# Editing an antibody Fv against an Acaryochloris DUF2808 protein

The starting design is an antibody Fv that sits across the strands and neighbouring loops of its target, a DUF2808 domain-containing protein from Acaryochloris. All structures and effects of edits described here come from computer prediction, not measurement.

Target: MTTEVKSGVAMAVKARIFGSLVASLAAFVPSATQAVQLADGTVHFVGVPRLLQARTTNKDAGDFGATYYFTLSVPDDAGEPLQRVMFEQREGLNRVKFLPQRTRAFADQRRRQPVIPSDVQIDEQGRVSVWFDPPIAPGETLVVGLRPRRNPYTDGVYLFGVTAFPAGEKSQGQFLGFGRLHFYDNFRFHSAW

Starting design: VH: QVQLQQSGTELMRPGASVKISCKAFGYDVNYSAMNWMKQRPGQGLDWIGYIDPQVDTITNNRKFKGKATLTVDRSSSTAYMELSSLTSEDSAVYYCARQHPTRLILDYWGQGTLVTVSA VL: DIVLTQSPTYLAVSLGQRATISCRASESVDLLGISRLHWYQQKPGQPPKLLIYRASNLESGIPARFSGSGSRTDFTLTINPVETDDVATYYCQQSLNLKSTFGSGTKLEIK

Folding the sequences together gives this model.
Amino acid sequence: MTTEVKSGVAMAVKARIFGSLVASLAAFVPSATQAVQLADGTVHFVGVPRLLQARTTNKDAGDFGATYYFTLSVPDDAGEPLQRVMFEQREGLNRVKFLPQRTRAFADQRRRQPVIPSDVQIDEQGRVSVWFDPPIAPGETLVVGLRPRRNPYTDGVYLFGVTAFPAGEKSQGQFLGFGRLHFYDNFRFHSAW
Amino acid sequence: QVQLQQSGTELMRPGASVKISCKAFGYDVNYSAMNWMKQRPGQGLDWIGYIDPQVDTITNNRKFKGKATLTVDRSSSTAYMELSSLTSEDSAVYYCARQHPTRLILDYWGQGTLVTVSA
Amino acid sequence: DIVLTQSPTYLAVSLGQRATISCRASESVDLLGISRLHWYQQKPGQPPKLLIYRASNLESGIPARFSGSGSRTDFTLTINPVETDDVATYYCQQSLNLKSTFGSGTKLEIK
Repeated sequence: MTTEVKSGVAMAVKARIFGSLVASLAAFVPSATQAVQLADGTVHFVGVPRLLQARTTNKDAGDFGATYYFTLSVPDDAGEPLQRVMFEQREGLNRVKFLPQRTRAFADQRRRQPVIPSDVQIDEQGRVSVWFDPPIAPGETLVVGLRPRRNPYTDGVYLFGVTAFPAGEKSQGQFLGFGRLHFYDNFRFHSAW
Repeated sequence: QVQLQQSGTELMRPGASVKISCKAFGYDVNYSAMNWMKQRPGQGLDWIGYIDPQVDTITNNRKFKGKATLTVDRSSSTAYMELSSLTSEDSAVYYCARQHPTRLILDYWGQGTLVTVSA
Repeated sequence: DIVLTQSPTYLAVSLGQRATISCRASESVDLLGISRLHWYQQKPGQPPKLLIYRASNLESGIPARFSGSGSRTDFTLTINPVETDDVATYYCQQSLNLKSTFGSGTKLEIK
């Protein structure tokens, strides 16, 4: 009881003091409440998440049953947890259509712990947004699996733009680059027509 | 505190166009989707569409494509809906409603704008 | 488009009793185990007011006598006990794939 009370008081005092000192070092935004907010109230990542890999479980053009996995790191110094990831096909001869009900995610690649998205939405341009509640903490590796209805019919390179959004109401998205997937023509595709 | 204030009643002639405003207070309109709904007297709600300035997208109910044009003025925190080629079928109350930026539900609604189209 | 059918269209309930309003969707509005079905109250001359979101979650500031249940295609709004302040029209709304549709409405009256 006394140890918990002392630890609680000491940690609270230190946190508030360090929070204020961090705000002083930042010079422009109080660190205790808005360390990663800009003067206009927008919320940004400090350490930018990275798109580490894009993979497909099936590279056969026109085939069914693939899952496209996108691996993102949320760095320790992100400053904000990750709330949303948006995927947009930017290149490729066929538009891939996704099944939002089959979206999956997991964190901590060593244990592959499932994370259930709090929402998945596909807009009229076919962009897929995946939300997380609670948001993905700094220091985590997130893998998002998107399920296409079918692989593209035309072999070639397909580029998917990936944008990450920090938690908050004035969340500013950060473009992470393109996930590249390559699909190959095969026997089975021709037979399936 | 979040609030949406819409422009006032519009008395219009057939064939004209009208632009309804929805000014946002207590949050930044640029970081939430703004939805628009139509309600004719004694009838339910028809979703017209939404505009999401954060990701530069507009999604429309196909029943309203070509009828309603959605825009946002970032500097004034005001969303707009323009109705073109008005007919008596367009006489209704029109609502704007904010989609909560993280819960994605319509949590705040404007007071409504009555549009009456008569010869 | 997902069609939402509400029943009954009109509902008269004695003060202090239970009111039950049904909303049936033409196809499932569930995504990843979460129903994208919401309930609104609209009084004359006022905009709709959110009551219940995602089938069963009570919006902040809404009295506990409102509750929601259901999944997939069949949903229920329950008001228990009904009070005079509850005289209004009630709408369900689905938000799957950002393409909202609304139910036709249920008008609640006190006997």

Numbering runs sequentially along each chain. Binder residues are marked heavy or light, and the best design so far is called the incumbent.

Heavy CDR-H1 lies against the target's loop around K170, CDR-H2 reaches target R84, F165 and R127, and CDR-H3 rests on target Q83, D119 and W131. The light chain follows the target's strand from S118 to Q121 and covers its short helix at P100 and Q101.

## Heavy D52E/T57I

Heavy D52 has no steady contact, while heavy T57 hydrogen-bonds to target Q125 and R127. Is this pair of edits predicted to help binding?

It is, and the variant becomes the incumbent. Heavy E52 forms a salt bridge with target R84, probably because glutamate reaches further than aspartate. Heavy I57 trades hydrogen bonds for packing on target D123 and R127, and heavy Q54 gains hydrogen bonds to target Q172 and G173. Either edit could carry the gain.

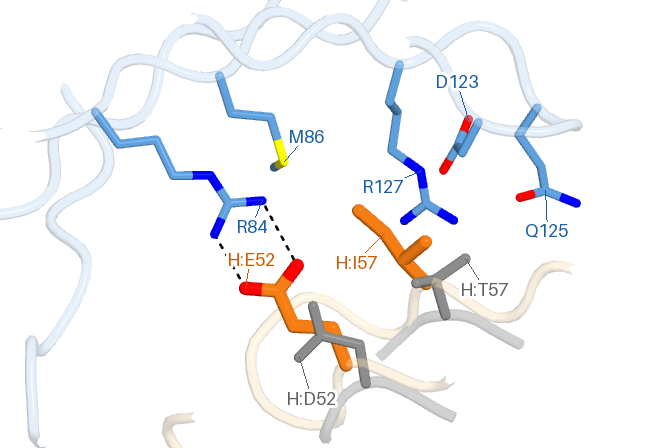
Heavy D52E/T57I near target R84, D123, Q125 and R127, with old side chains gray, new ones orange and target residues blue. Here and below, any dashes link polar atoms that lie close in one sampled model; some don't hold up in repeat predictions, and the text doesn't count them.

## Heavy S32E/T59N

Heavy S32 grazes target E169, and heavy T59 packs on target E124. How does this variant stack up against the incumbent on predicted binding?

It falls far behind, with no reliable pose. A glutamate beside target E169 may be repelled, though losing the threonine's packing could also matter.

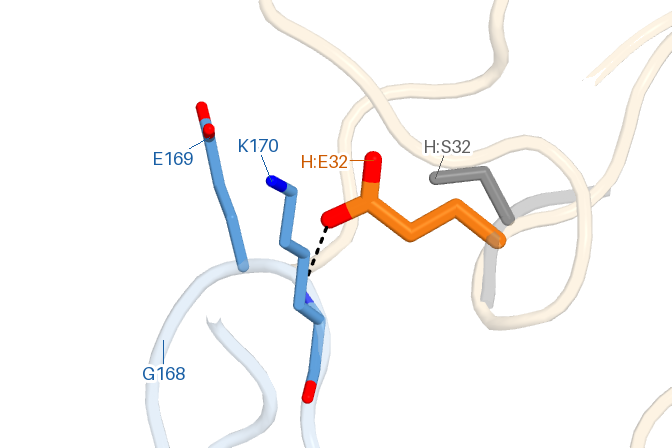
Heavy S32E beside target G168, E169 and K170.

## Heavy E52W/L104W

Heavy E52 pairs with target R84, and heavy L104 packs on target D119 and W131. Would tryptophan at both positions make the expected binding worse or better?

Far worse, and the model cannot place the binder with confidence. Tryptophan cannot supply the salt bridge, and its large ring may crowd either site.

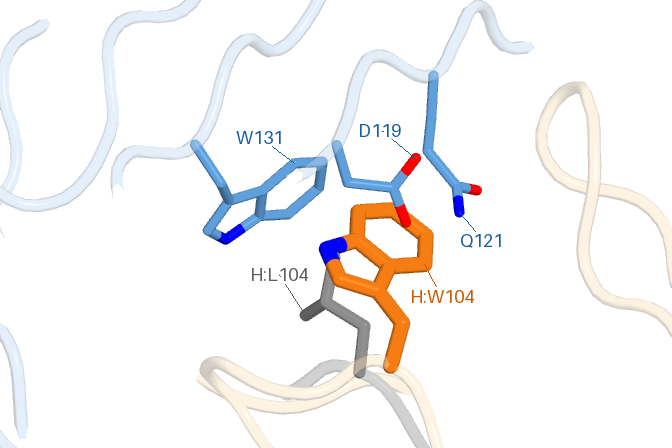
Heavy L104W, laid onto the earlier design's pose, with target D119, Q121 and W131.

## Light L31W/R54D

Light L31 nestles against target P100, Q101 and V120, while light R54 only brushes target S118 and D133. What do these edits do to the modelled strength of the complex?

They weaken it greatly, leaving the pose uncertain. Tryptophan may be too bulky for the leucine's niche, and the aspartate brings negative charge near target D133.

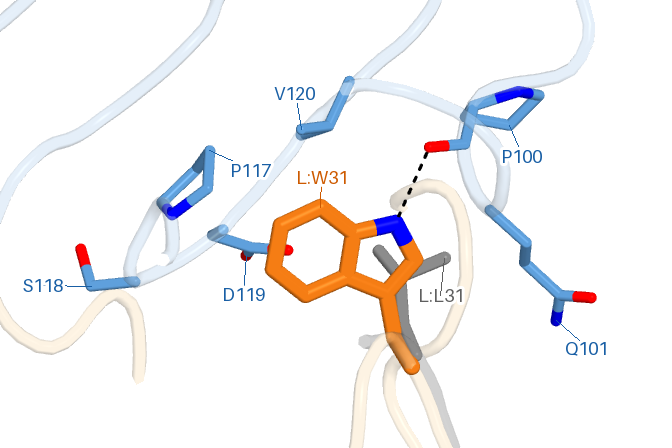
Light L31W among target P100, Q101, D119 and V120.

## Heavy T102R, light L96E

Heavy T102 hydrogen-bonds to target Q83 and packs on target D133, whereas light L96 has no lasting contact. What happens to predicted affinity?

It rises, and both edits are carried forward. Heavy R102 forms a salt bridge with target D133 and packs on P135, while light E96 just skims target Q121. Elsewhere, light K99 pairs with target E124 and light N97 bonds to the backbone of target I122. Better charge matching may help, but neither edit is tested alone.

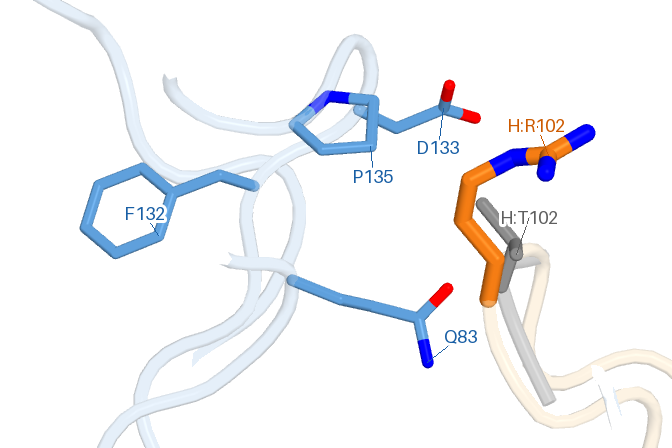
Heavy T102R with target Q83, D133 and P135.

## Heavy P101D, light R36Q

Heavy P101 packs on target E169, and its backbone bonds to target W131. Light R36 forms a salt bridge with target D119 and bonds to the backbone of target V120. What is the computed consequence for binding?

Binding is predicted to drop sharply, and no trustworthy pose emerges. Aspartate may repel target E169 and loosen a loop that proline stiffens, while glutamine gives up the salt bridge.

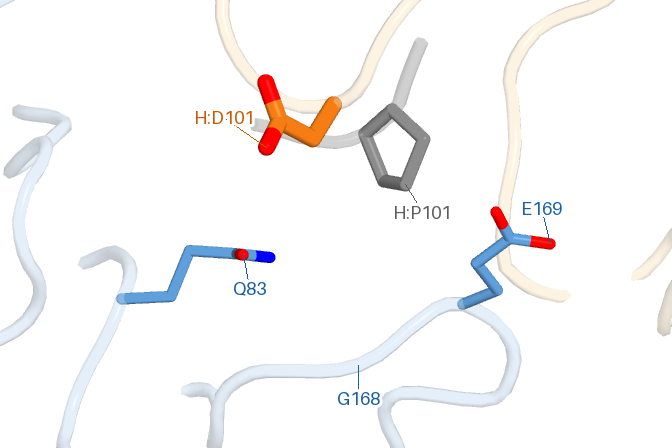
Heavy P101D, overlaid on the earlier design's pose, near target Q83, G168 and E169.

## Heavy I57R, light R36H

Heavy I57 rests on target D123, and light R36 still holds target D119 and V120. Do these edits change predicted binding?

Not appreciably, so the incumbent stays. Heavy R57 keeps the packing and hydrogen-bonds to target Q121, but sits near the like charge of target R84. Light H36 merely packs on target D119. Gains and losses may cancel, and that salt bridge appears dispensable here, which casts suspicion on heavy P101D in the previous variant.

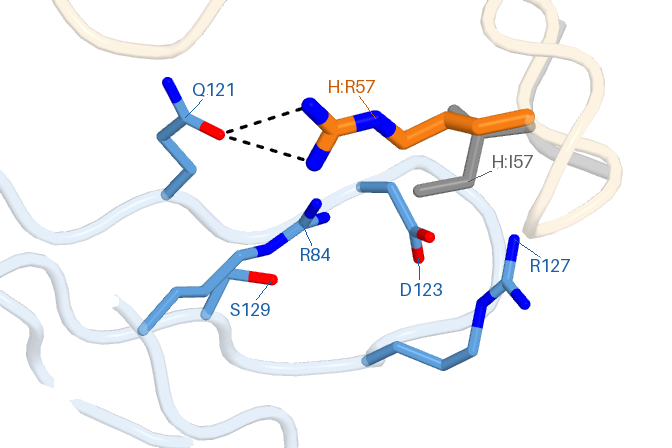
Heavy I57R among target R84, Q121, D123 and R127.

## Light L32I/R54G

Light L32 packs on target Q101 and P117, and in the incumbent light R54 forms a salt bridge with target D133. Where does this variant stand on modelled binding?

Far behind the incumbent. Light I32 shifts onto target T103, and light G54 makes no steady contact. Isoleucine's earlier branch may fit poorly, and, as with R54D, a positive charge near target D133 is gone.

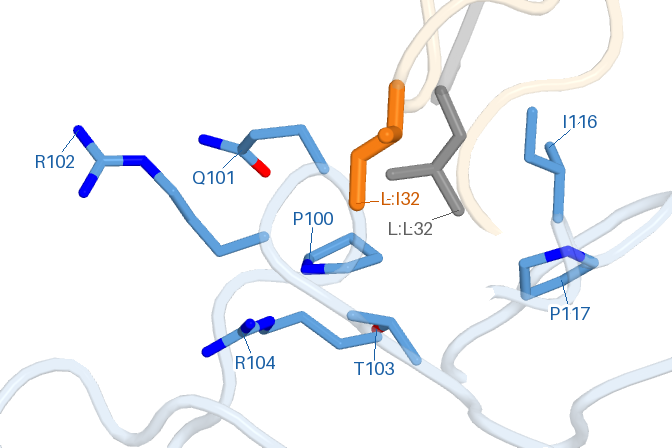
Light L32I with target Q101, T103 and P117.

## Heavy T59S/L104Y

Heavy T59 leans on target E124, and heavy L104 on target D119 and W131. Would these edits be expected to make a better or a worse binder?

A much worse one. Heavy S59, lacking threonine's methyl group, hardly reaches target E124. Heavy Y104 keeps the leucine's partners and adds target Q121, yet heavy P101 loses its bond to target W131 and heavy R102 loses its packing. An aromatic ring may push CDR-H3 out of place, which would also fit L104W.

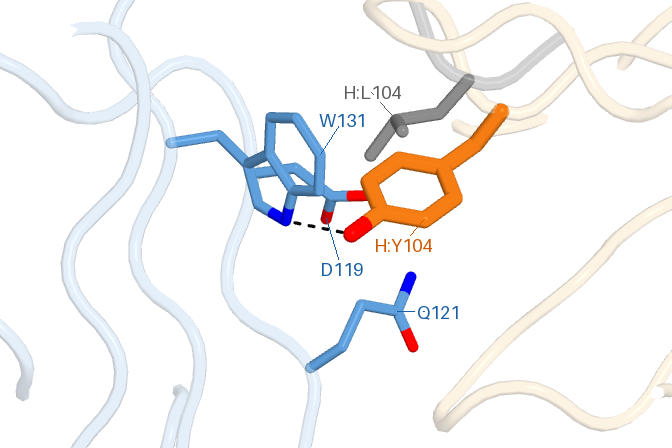
Heavy L104Y against target D119, Q121 and W131.

## Light L32P/L98E

Light L32 touches target Q101 and P117. Light L98 packs on target Q121 and D123, and its backbone bonds to that glutamine. How does the predicted strength of the complex respond?

It falls steeply. Light P32 only grazes target Q101 and I116, and light L31 slips off target P100. Light E98 keeps target Q121 but loses D123, plausibly through charge repulsion. Like isoleucine, proline seems unable to reproduce the leucine's fit.

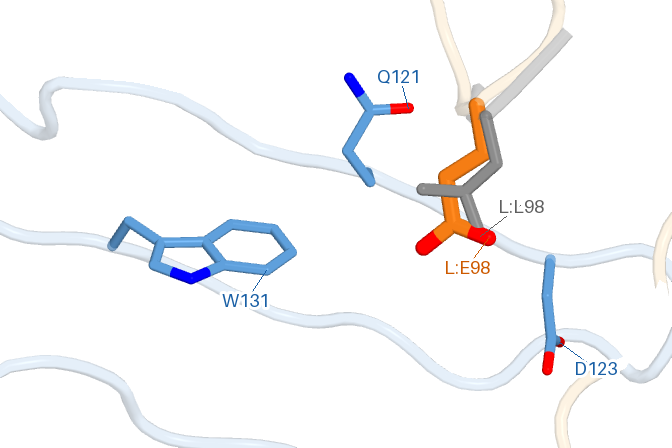
Light L98E near target Q121, D123 and W131.

## Light L31V/N97S

Light L31 contacts target P100, Q101, D119 and V120, while light N97 hydrogen-bonds to target Q121 and I122. What do these edits do to computed affinity?

They lower it greatly. Both new residues make only glancing contact, and light S95 and L98 lose their backbone bonds to target Q121. The shorter side chains probably leave the light chain loosely seated on the strand.

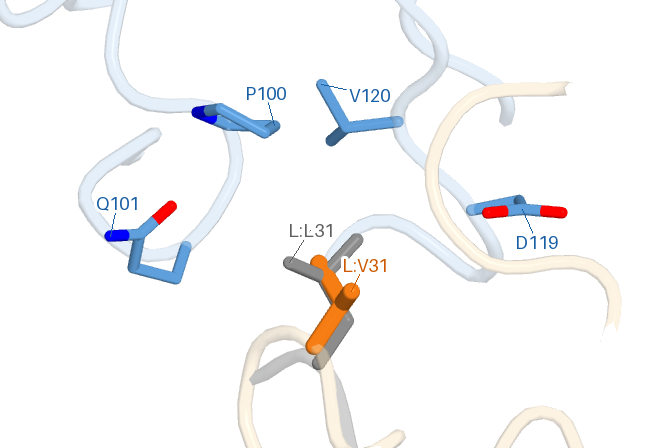
Light L31V facing target P100, Q101, D119 and V120.

## Heavy H100S/R102P

Heavy H100 has no stable contact, while heavy R102 pairs with target D133 and packs on P135. What follows for predicted binding?

It is enhanced, and this variant becomes the incumbent. Heavy P102 packs on target Q83 and D133, heavy S100 stays out of contact, and heavy P101 exchanges its bond to target W131 for packing while leaving target E169. The contacts do not clearly explain the gain. Consecutive prolines may preshape the loop, and the arginine's charge appears unnecessary.

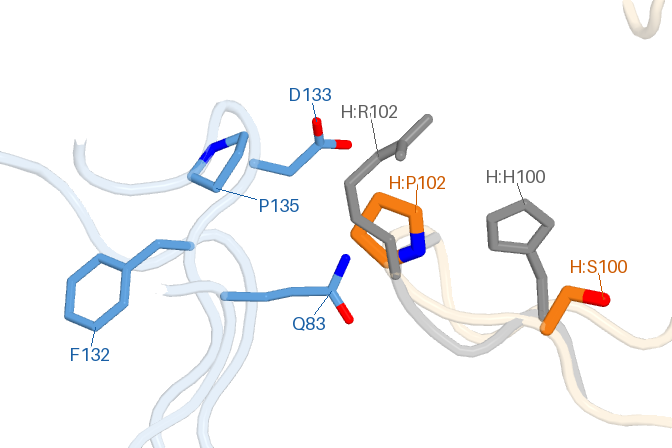
Heavy H100S/R102P with target Q83, D133 and P135.

## Heavy Y31Q/Q54F

Heavy Y31 packs on target T42, K170 and Q172. Heavy Q54 hydrogen-bonds to target Q172 and the backbone of S171 and G173. Is binding predicted to improve or suffer?

It suffers, and the incumbent stands. Heavy Q31 bonds to target Q172 but loses the tyrosine's packing. Heavy F54 packs on target F165, Q172 and G173 but cannot replace the glutamine's hydrogen bonds. This loop seems to prefer the original arrangement of ring and amide.

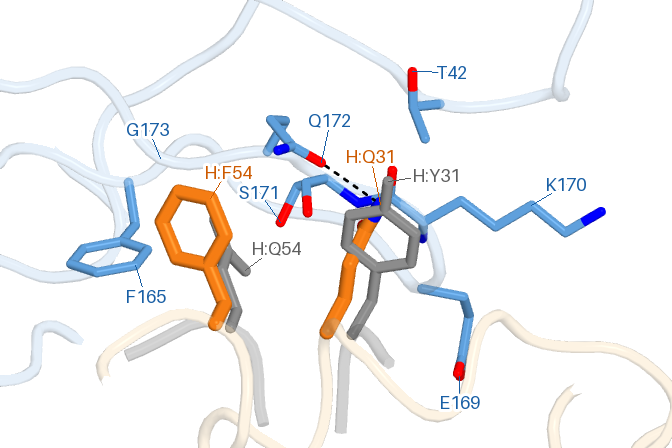
Heavy Y31Q/Q54F with target T42, F165, K170, S171, Q172 and G173.

## Light L31M/K99N

Light L31 spans target P100, Q101, D119 and V120, and light K99 forms a salt bridge with target E124. How does the variant compare with the incumbent on expected binding?

It falls behind. Light M31 keeps only target P100 and Q101, light N99 loses contact, and light R36 and N97 lose hydrogen bonds to the strand. Both the missing charge and methionine's different shape could contribute.

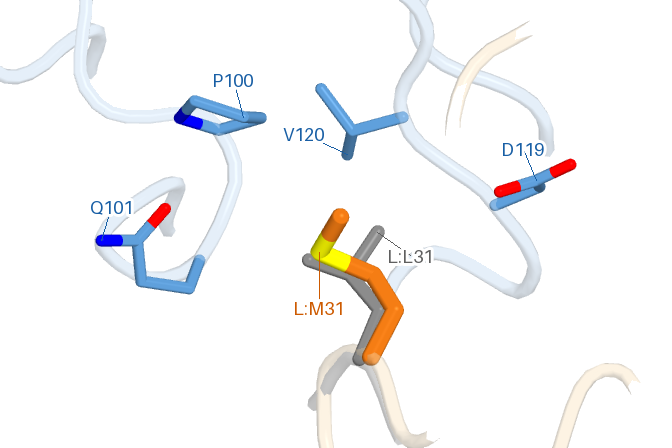
Light L31M beside target P100, Q101, D119 and V120.

## What this target wants

The best design is the H100S/R102P variant. Relative to the start it carries heavy D52E/T57I/H100S/T102P and light L96E, and it is predicted to bind far better, with a confidently modelled interface.

Final design: VH: QVQLQQSGTELMRPGASVKISCKAFGYDVNYSAMNWMKQRPGQGLDWIGYIEPQVDIITNNRKFKGKATLTVDRSSSTAYMELSSLTSEDSAVYYCARQSPPRLILDYWGQGTLVTVSA VL: DIVLTQSPTYLAVSLGQRATISCRASESVDLLGISRLHWYQQKPGQPPKLLIYRASNLESGIPARFSGSGSRTDFTLTINPVETDDVATYYCQQSENLKSTFGSGTKLEIK

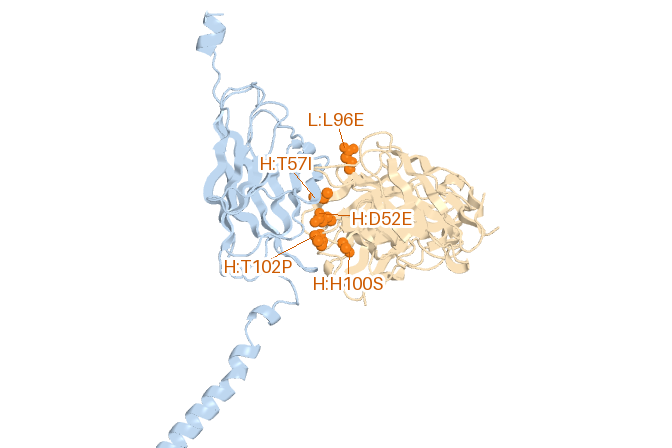
The final complex, with the target pale blue, the binder pale orange and side chains that differ from the start as orange spheres.

Because the edits come in pairs, preferences at single positions remain inferences.

The predictions favor matched charges: glutamate at heavy 52 for target R84, arginine at light 54 for target D133, and lysine at light 99 for target E124. Heavy K65 and R98 add salt bridges to target E124 and E169. Light R36 pairs with target D119, though histidine is tolerated alongside heavy I57R.

They also favor closely fitting nonpolar side chains: leucines at light 31 and 32 by the target's short helix, leucine at heavy 104 and proline at heavy 101 on target W131, and proline at heavy 102. Heavy V55, I57 and T59 pack along the stretch from target M86 and F165 to R127 and E124. Light N97 and L98 hold target Q121 and I122, while heavy Y31 and Q54 supply a ring and hydrogen bonds to the loop around target Q172.

The predictions disfavor new acidic residues near target E169, D123 or D133, aromatic rings at heavy 104, and larger, smaller or reshaped replacements for the CDR-L1 leucines.